User: The target is the bacterial endoribonuclease YbeY: MVRKIAKETLNALGSPDGELSICLVNDREITELNQKYLHRSHPTDVLAFSMREGAFSEINPQLLGDVVISVETAKRQAEEKGHSLAEEVCILLIHGILHLFGYNHETPTSDAKTMRKKEKELFRLMREKLIFPKK

The starting binder is a nanobody: EVQLVESGGGVVQPGGSLRLSCAASGSVFRLSALAWYRQAPGKQRELVALIRVLGRTDSADSVKGRFTISRVNAKDTVYLQMNSLRPEDTALYYCYMLVNVNGQADDYWGQGTLVTVSS

Structure prediction before any mutation:
Amino acid sequence: MVRKIAKETLNALGSPDGELSICLVNDREITELNQKYLHRSHPTDVLAFSMREGAFSEINPQLLGDVVISVETAKRQAEEKGHSLAEEVCILLIHGILHLFGYNHETPTSDAKTMRKKEKELFRLMREKLIFPKK
Amino acid sequence: EVQLVESGGGVVQPGGSLRLSCAASGSVFRLSALAWYRQAPGKQRELVALIRVLGRTDSADSVKGRFTISRVNAKDTVYLQMNSLRPEDTALYYCYMLVNVNGQADDYWGQGTLVTVSS
Repeated sequence: MVRKIAKETLNALGSPDGELSICLVNDREITELNQKYLHRSHPTDVLAFSMREGAFSEINPQLLGDVVISVETAKRQAEEKGHSLAEEVCILLIHGILHLFGYNHETPTSDAKTMRKKEKELFRLMREKLIFPKK
Repeated sequence: EVQLVESGGGVVQPGGSLRLSCAASGSVFRLSALAWYRQAPGKQRELVALIRVLGRTDSADSVKGRFTISRVNAKDTVYLQMNSLRPEDTALYYCYMLVNVNGQADDYWGQGTLVTVSS
């Protein structure tokens, strides 16, 4: 399922040949990564390590990077939002992939609106194309 | 400030081996994608091998099976093991580090270490 979501998301973004890695981890593992770079001492839901900058983007534009998702945080967020775990992982994966493409919700409000709009479009598309239950 | 210091270059005969090292200063090494690039005289800089944050590797077709990239996060060091060296591997080898977490990107180049493969 995760690979199908990634493939369809990349197709919709015009990068069907993009190379990325997806890793599902626990809260401790993602907190270790988050603390080192972002100076945050608690888990986050997703981290994206983009290769779409610098020399990689100029020489090897197909290299997108890595997306790391905490399954434990995803489960808590699914319960809070009334989503299945599969739906929440899909949302987080889309979020992480958009970060690889340079979308950013942590800067001016207009950029955050653009990213959220794109996330909603892609999630709707994934629900239409994917076989996860509607209820 | 992040600095990359390469070592391990030198002169070697065809068929020989070298191991390049690149030591990074700073605390962000574990969050980084790392690569070795090379540039031969009169040619453009080309990717030799890369290693992603999560440890997956890839290498150029011209060096597959002969060169291996690896990283030791505890030492903030990335390595290039070069086996079965050929004269066409003669180049200046550069360490490259990219830190790009959720859209915040910095990249760094080393000064290069020279590899000469000749009889």

Where do they meet?

Model: Binder CDR2 lies against target strand residues including C23, F49 and D66, while CDR3 pairs with the target backbone at A48 and S50. Framework and loop residues surround the target helix bearing A55 and F56. Numbering runs sequentially along each chain. Every structure and binding outcome here comes from prediction, and none from measurement.

User: Is binding better after the binder replacement L31→M?

Model: L31, in CDR1, rests against target Y37. Predicted binding is about unchanged, so the starting design remains the current lead. Methionine keeps that contact.

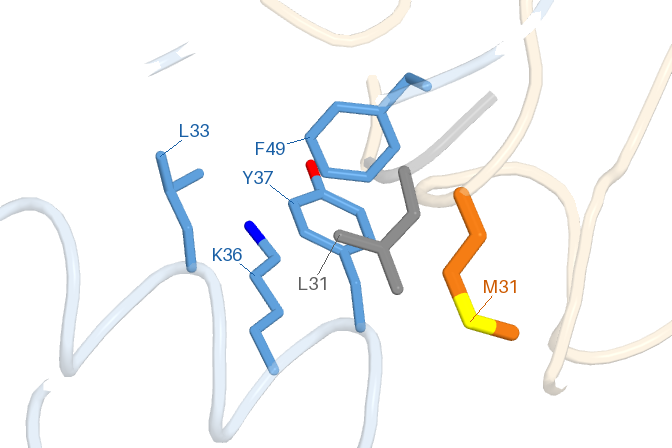
L31→M near target L33, K36, Y37 and F49, with the old side chain gray, the new orange and the target blue. These views use one predicted model apiece and draw its polar contacts as dashes; only those that persist from model to model count as bonds in the text.

User: Does L50→A + R52→K + L98→F strengthen or weaken binding?

Model: All three touch target M51; L50 also meets target L63, L98 meets target F56, and R52 forms a salt bridge with target D66. The variant is predicted to weaken binding. No reliable pose emerges, so the cause is unclear.

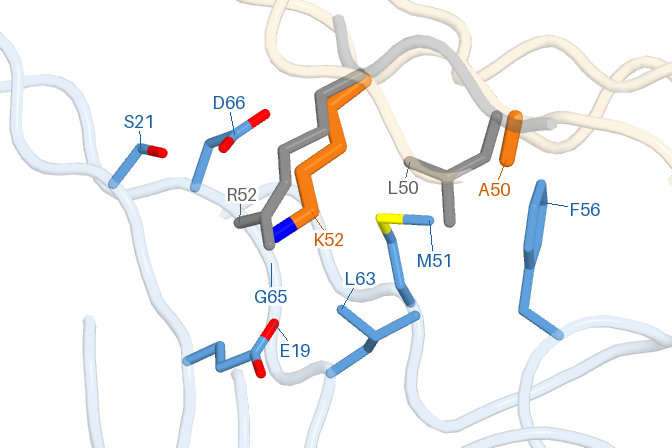
R52→K and L50→A near target M51, L63 and D66.

User: Summarise the consequence of L34→F + Y96→F + L98→F.

Model: L34 grazes target F56, which Y96 and L98 press against, and Y96 hydrogen-bonds to the backbone of target A55. Predicted binding is reduced, with no dependable pose. Losing the tyrosine hydroxyl may matter, but no replacement is isolated.

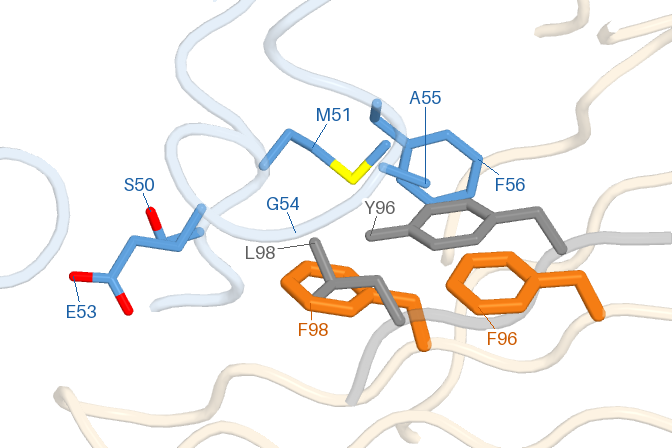
L98→F and Y96→F near target M51, A55 and F56.

User: Does A33→L + L98→N + Q104→V make a stronger partner?

Model: A33 and L98 both contact target M51 and F56, while Q104 has no consistent partner. The prediction is a weaker partner. Its placement is uncertain, so crowding or added polarity at this hydrophobic patch is only a guess.

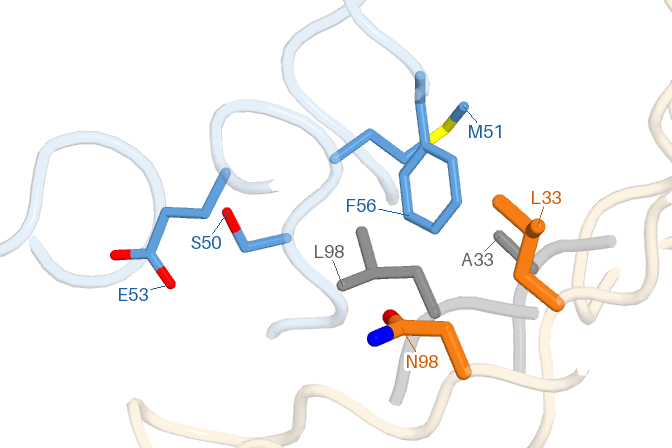
L98→N and A33→L near target M51 and F56.

User: True or false: with V53→I + Q104→S + D107→V, the nanobody binds less well.

Model: V53 touches target F49 and bonds through its backbone to target D66; Q104 and D107 make little contact. False: it is predicted to bind about as well, and the current lead stays. I53 still meets target F49, though the hydrogen bond disappears.

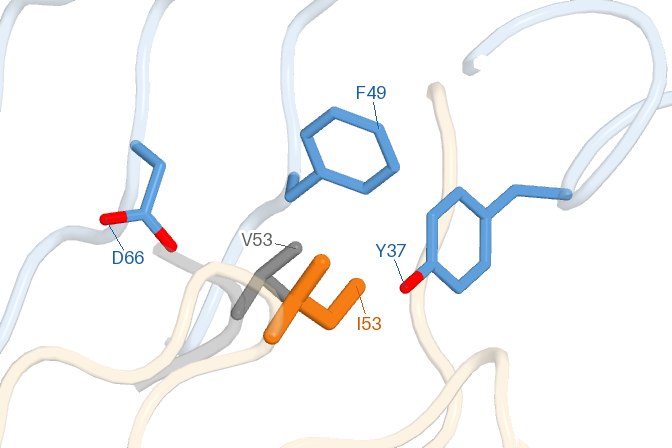
V53→I near target Y37, F49 and D66.

User: Is binding better after Y96→W?

Model: Y96, in CDR3, lies against target A55 and F56 and bonds to the former's backbone. Predicted binding is worse. No trustworthy pose results, but tryptophan may be too bulky here.

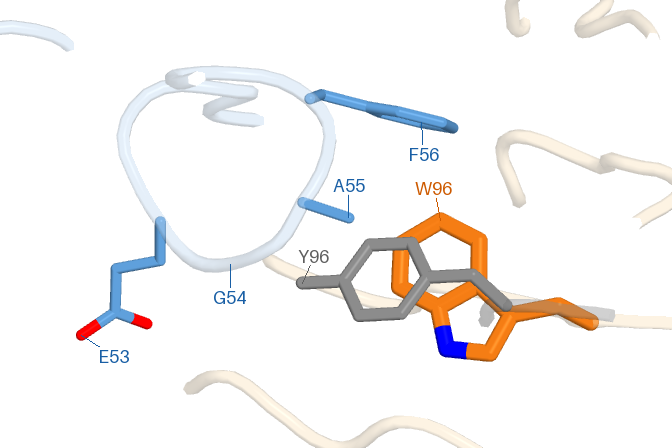
Y96→W near target G54, A55 and F56.

User: Does A105→Q strengthen or weaken binding?

Model: A105, in CDR3, sits against target E53. Neither: predicted binding stays about level, so alanine remains. Glutamine only brushes target E53 and G54, apparently adding little.

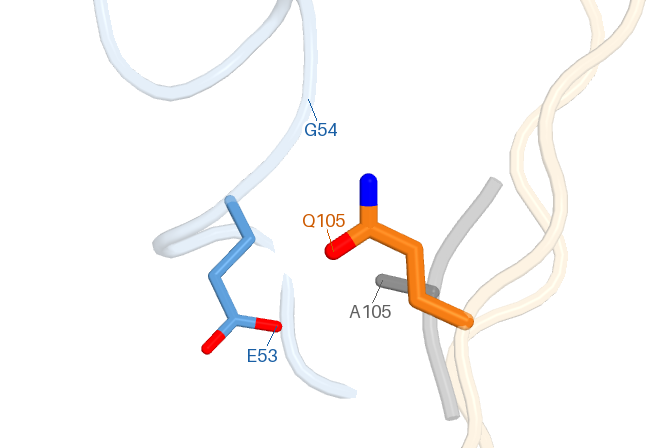
A105→Q near target E53 and G54.

User: What is the consequence of L98→Y?

Model: L98, in CDR3, contacts target M51 and F56. Modelled binding is essentially unaltered, and leucine stays. Tyrosine meets target G54 and F56, and binder R30 gains a salt bridge to target E32, perhaps offset by packing lost elsewhere.

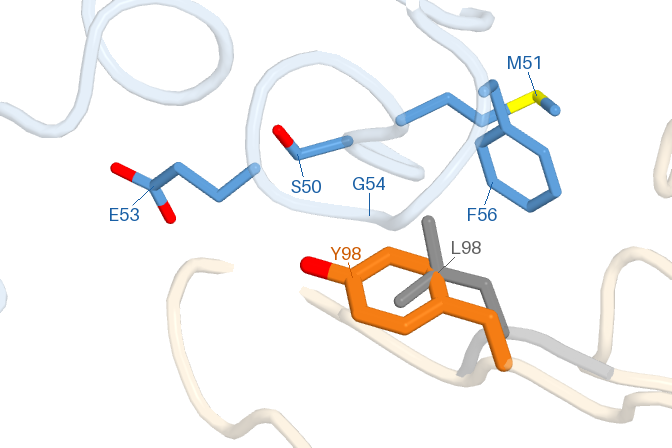
L98→Y near target M51, G54 and F56.

User: Does R52→S + D58→N + Q104→R give a stronger partner?

Model: In CDR2, R52 touches target M51 and pairs with target D66, while D58 sits near the like-charged target E19. Q104 has no stable contact. This is predicted to be a far stronger partner, and it becomes the current lead.

S52 hydrogen-bonds to target D66, binder L54 gains a backbone bond to that residue, and R104 skims target E106. The small serine may let CDR2 settle closer while N58 removes repulsion, though this variant cannot apportion credit.

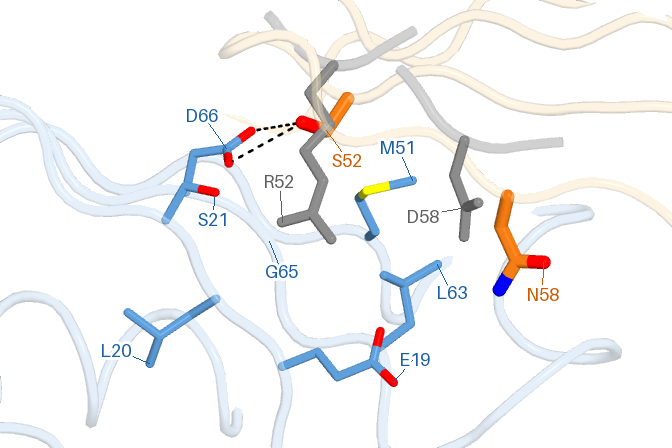
R52→S and D58→N near target E19, M51 and D66.

User: True or false: A33→I binds less well than the current lead.

Model: A33, in CDR1, nestles against target M51 and F56. True, predicted binding falls. Isoleucine touches the same pair, so its branched bulk may fit poorly; binder R30 also ends up near the like-charged target K36.

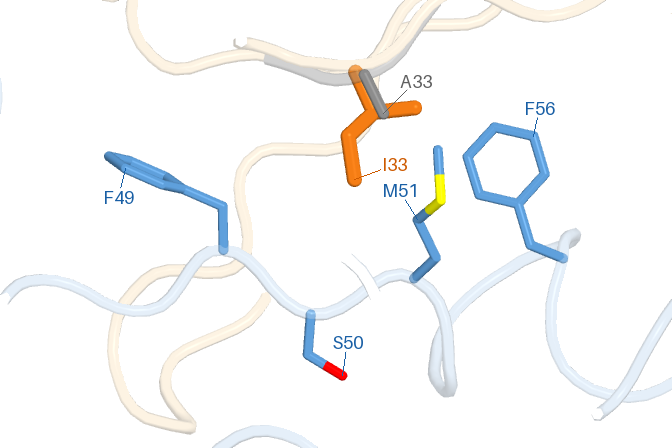
A33→I near target M51 and F56.

User: Is binding better after G103→H?

Model: G103, in CDR3, hardly reaches target N104. Yes, predicted binding is better, and H103 is carried forward. It lies against target H99, G102, Y103 and N104, hydrogen-bonding to target H99 and the target Y103 backbone. The polar ring probably uses surface that glycine leaves empty.

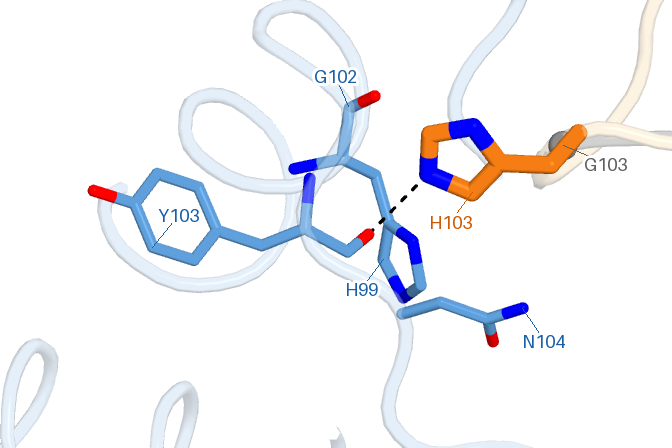
G103→H near target H99, G102, Y103 and N104.

User: Does R56→Y strengthen or weaken binding?

Model: R56, in CDR2, hydrogen-bonds to target S21 and the backbone of target L20. The replacement is predicted to weaken binding. Tyrosine instead bonds to target E19 and leans on target L63, probably a poor trade for arginine's bonds and positive charge beside a glutamate.

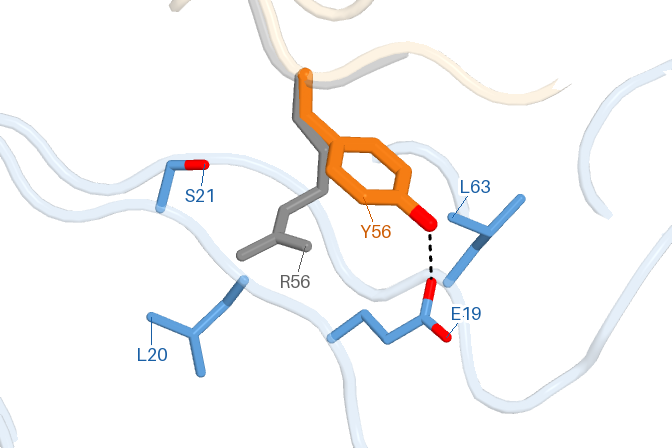
R56→Y near target E19, L20, S21 and L63.

User: Summarise the effect of L31→F + L34→F + L54→D.

Model: L31 now touches target L33, Y37 and F49, and L34 grazes target F56. L54 covers target S21, I22, C23, D66 and V68. Predicted binding is greatly reduced.

F31 reaches target C23 and V68, D54 retains only a glancing contact with target S21, and binder S52 loses its hydrogen bond. Putting a charge on a largely hydrophobic strand surface is a plausible cause, although the phenylalanines may contribute.

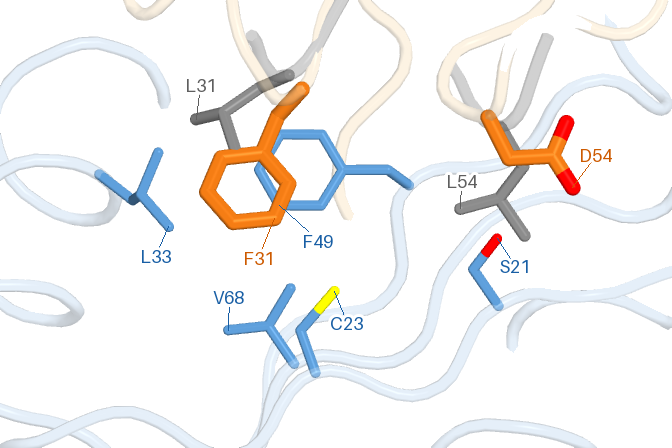
L31→F and L54→D near target C23, F49 and V68, with the old binder laid onto the new pose.

User: Does L31→M + V99→I + A105→R give a stronger partner?

Model: L31 contacts target L33, Y37 and F49, V99 meets target Y37, and A105 meets target E53. Yes, the predicted partner is stronger and becomes the current lead. M31 and I99 keep those contacts, while R105 adds a salt bridge to target E53. That charge pair is a likely contributor, since L31→M alone changes little in the starting design, but it is not isolated.

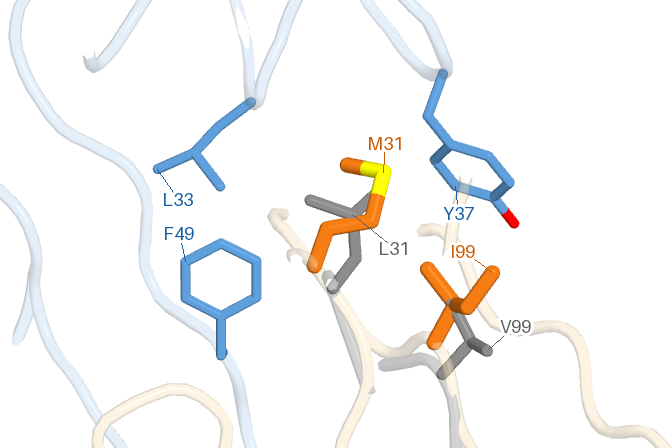
L31→M and V99→I near target L33, Y37 and F49.

User: True or false: with N58→D, binding falls below the current lead's.

Model: N58 now rests on target I59 and N60, hydrogen-bonding to the latter. True, it is predicted to bind less well. Aspartate keeps the bond but packs less, and binder R105 loses its salt bridge. This reversal suggests that a neutral residue 58 helps in the earlier combined gain.

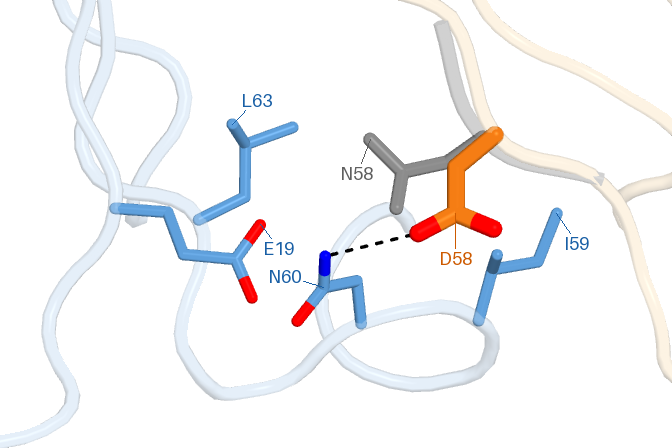
N58→D near target E19, I59 and N60.

User: Is binding better after L50→H?

Model: L50, in CDR2, lies against target F56 and L63. No, predicted binding is far worse. Histidine touches both, plus target M51, but binder L47 loses contact with target A55 and F56. A polar ring probably suits this greasy patch badly.

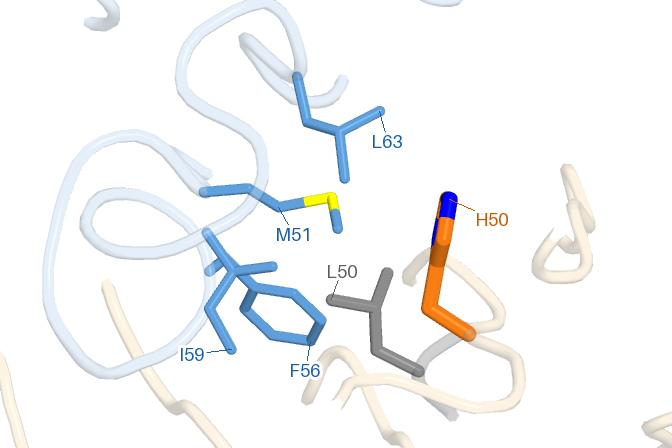
L50→H near target M51, F56, I59 and L63.

User: Does S52→A + R104→W + R105→S strengthen or weaken binding?

Model: S52 bonds to target D66, R104 now lies on target Y37 and L38, and R105 pairs with target E53. The variant is predicted to weaken binding greatly. The hydrogen bond and salt bridge vanish, and W104 keeps only target Y37. Any of these losses could contribute.

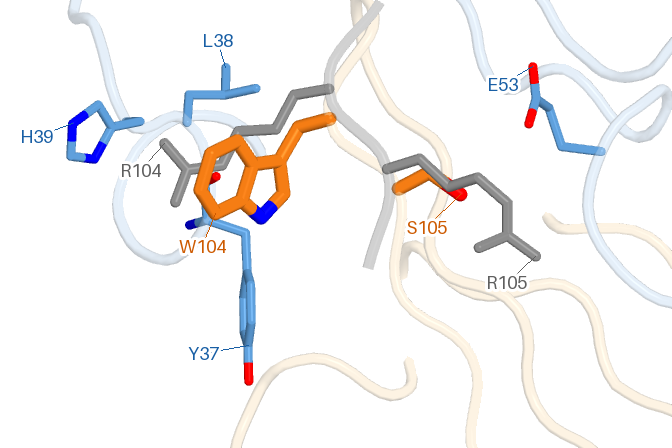
R104→W and R105→S near target Y37, L38 and E53.

User: What is the consequence of V53→Y?

Model: V53 touches target F49 and makes a backbone bond to target D66. Computed binding is sharply reduced. Tyrosine keeps both interactions, but binder L47 loses helix contacts and binder N58 loses its bond to target N60. The large ring may shift the whole interface.

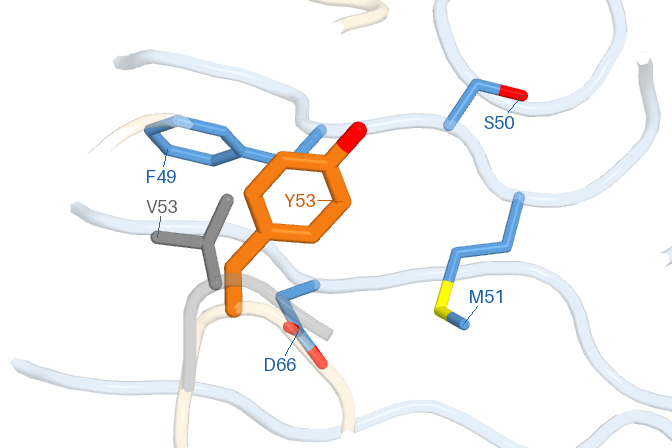
V53→Y near target F49, M51 and D66.

User: Which design is best overall?

Model: The one carrying L31→M + R52→S + D58→N + V99→I + G103→H + Q104→R + A105→R, predicted to bind far better than the start: EVQLVESGGGVVQPGGSLRLSCAASGSVFRMSALAWYRQAPGKQRELVALISVLGRTNSADSVKGRFTISRVNAKDTVYLQMNSLRPEDTALYYCYMLINVNHRRDDYWGQGTLVTVSS

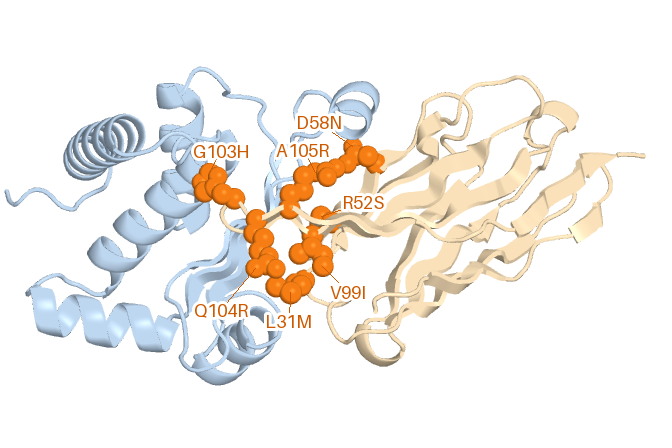
The final complex, with the target pale blue, the binder pale orange and changed side chains as orange spheres.

User: What does this target want from a binder?

Model: The predictions favor a closely fitted hydrophobic core: binder A33, L50, Y96 and L98 around the target's M51 and F56 patch, binder V53 on target F49, and binder L54 across target C23 and V68. Backbone bonds from binder V53, L54, N100 and N102 tie the loops to the target strands.

Around that core, they favor matched polar groups: a small hydrogen-bonding residue at 52 for target D66, arginine at 56 by target E19 and S21, a neutral amide at 58, histidine at 103 by target H99, and arginine at 105 for target E53. Support for 52 and 105 comes from combined replacements.

They disfavor extra bulk at binder positions 33, 53 and 96, a polar ring at 50, tyrosine at 56, and negative charge at 58 and probably 54.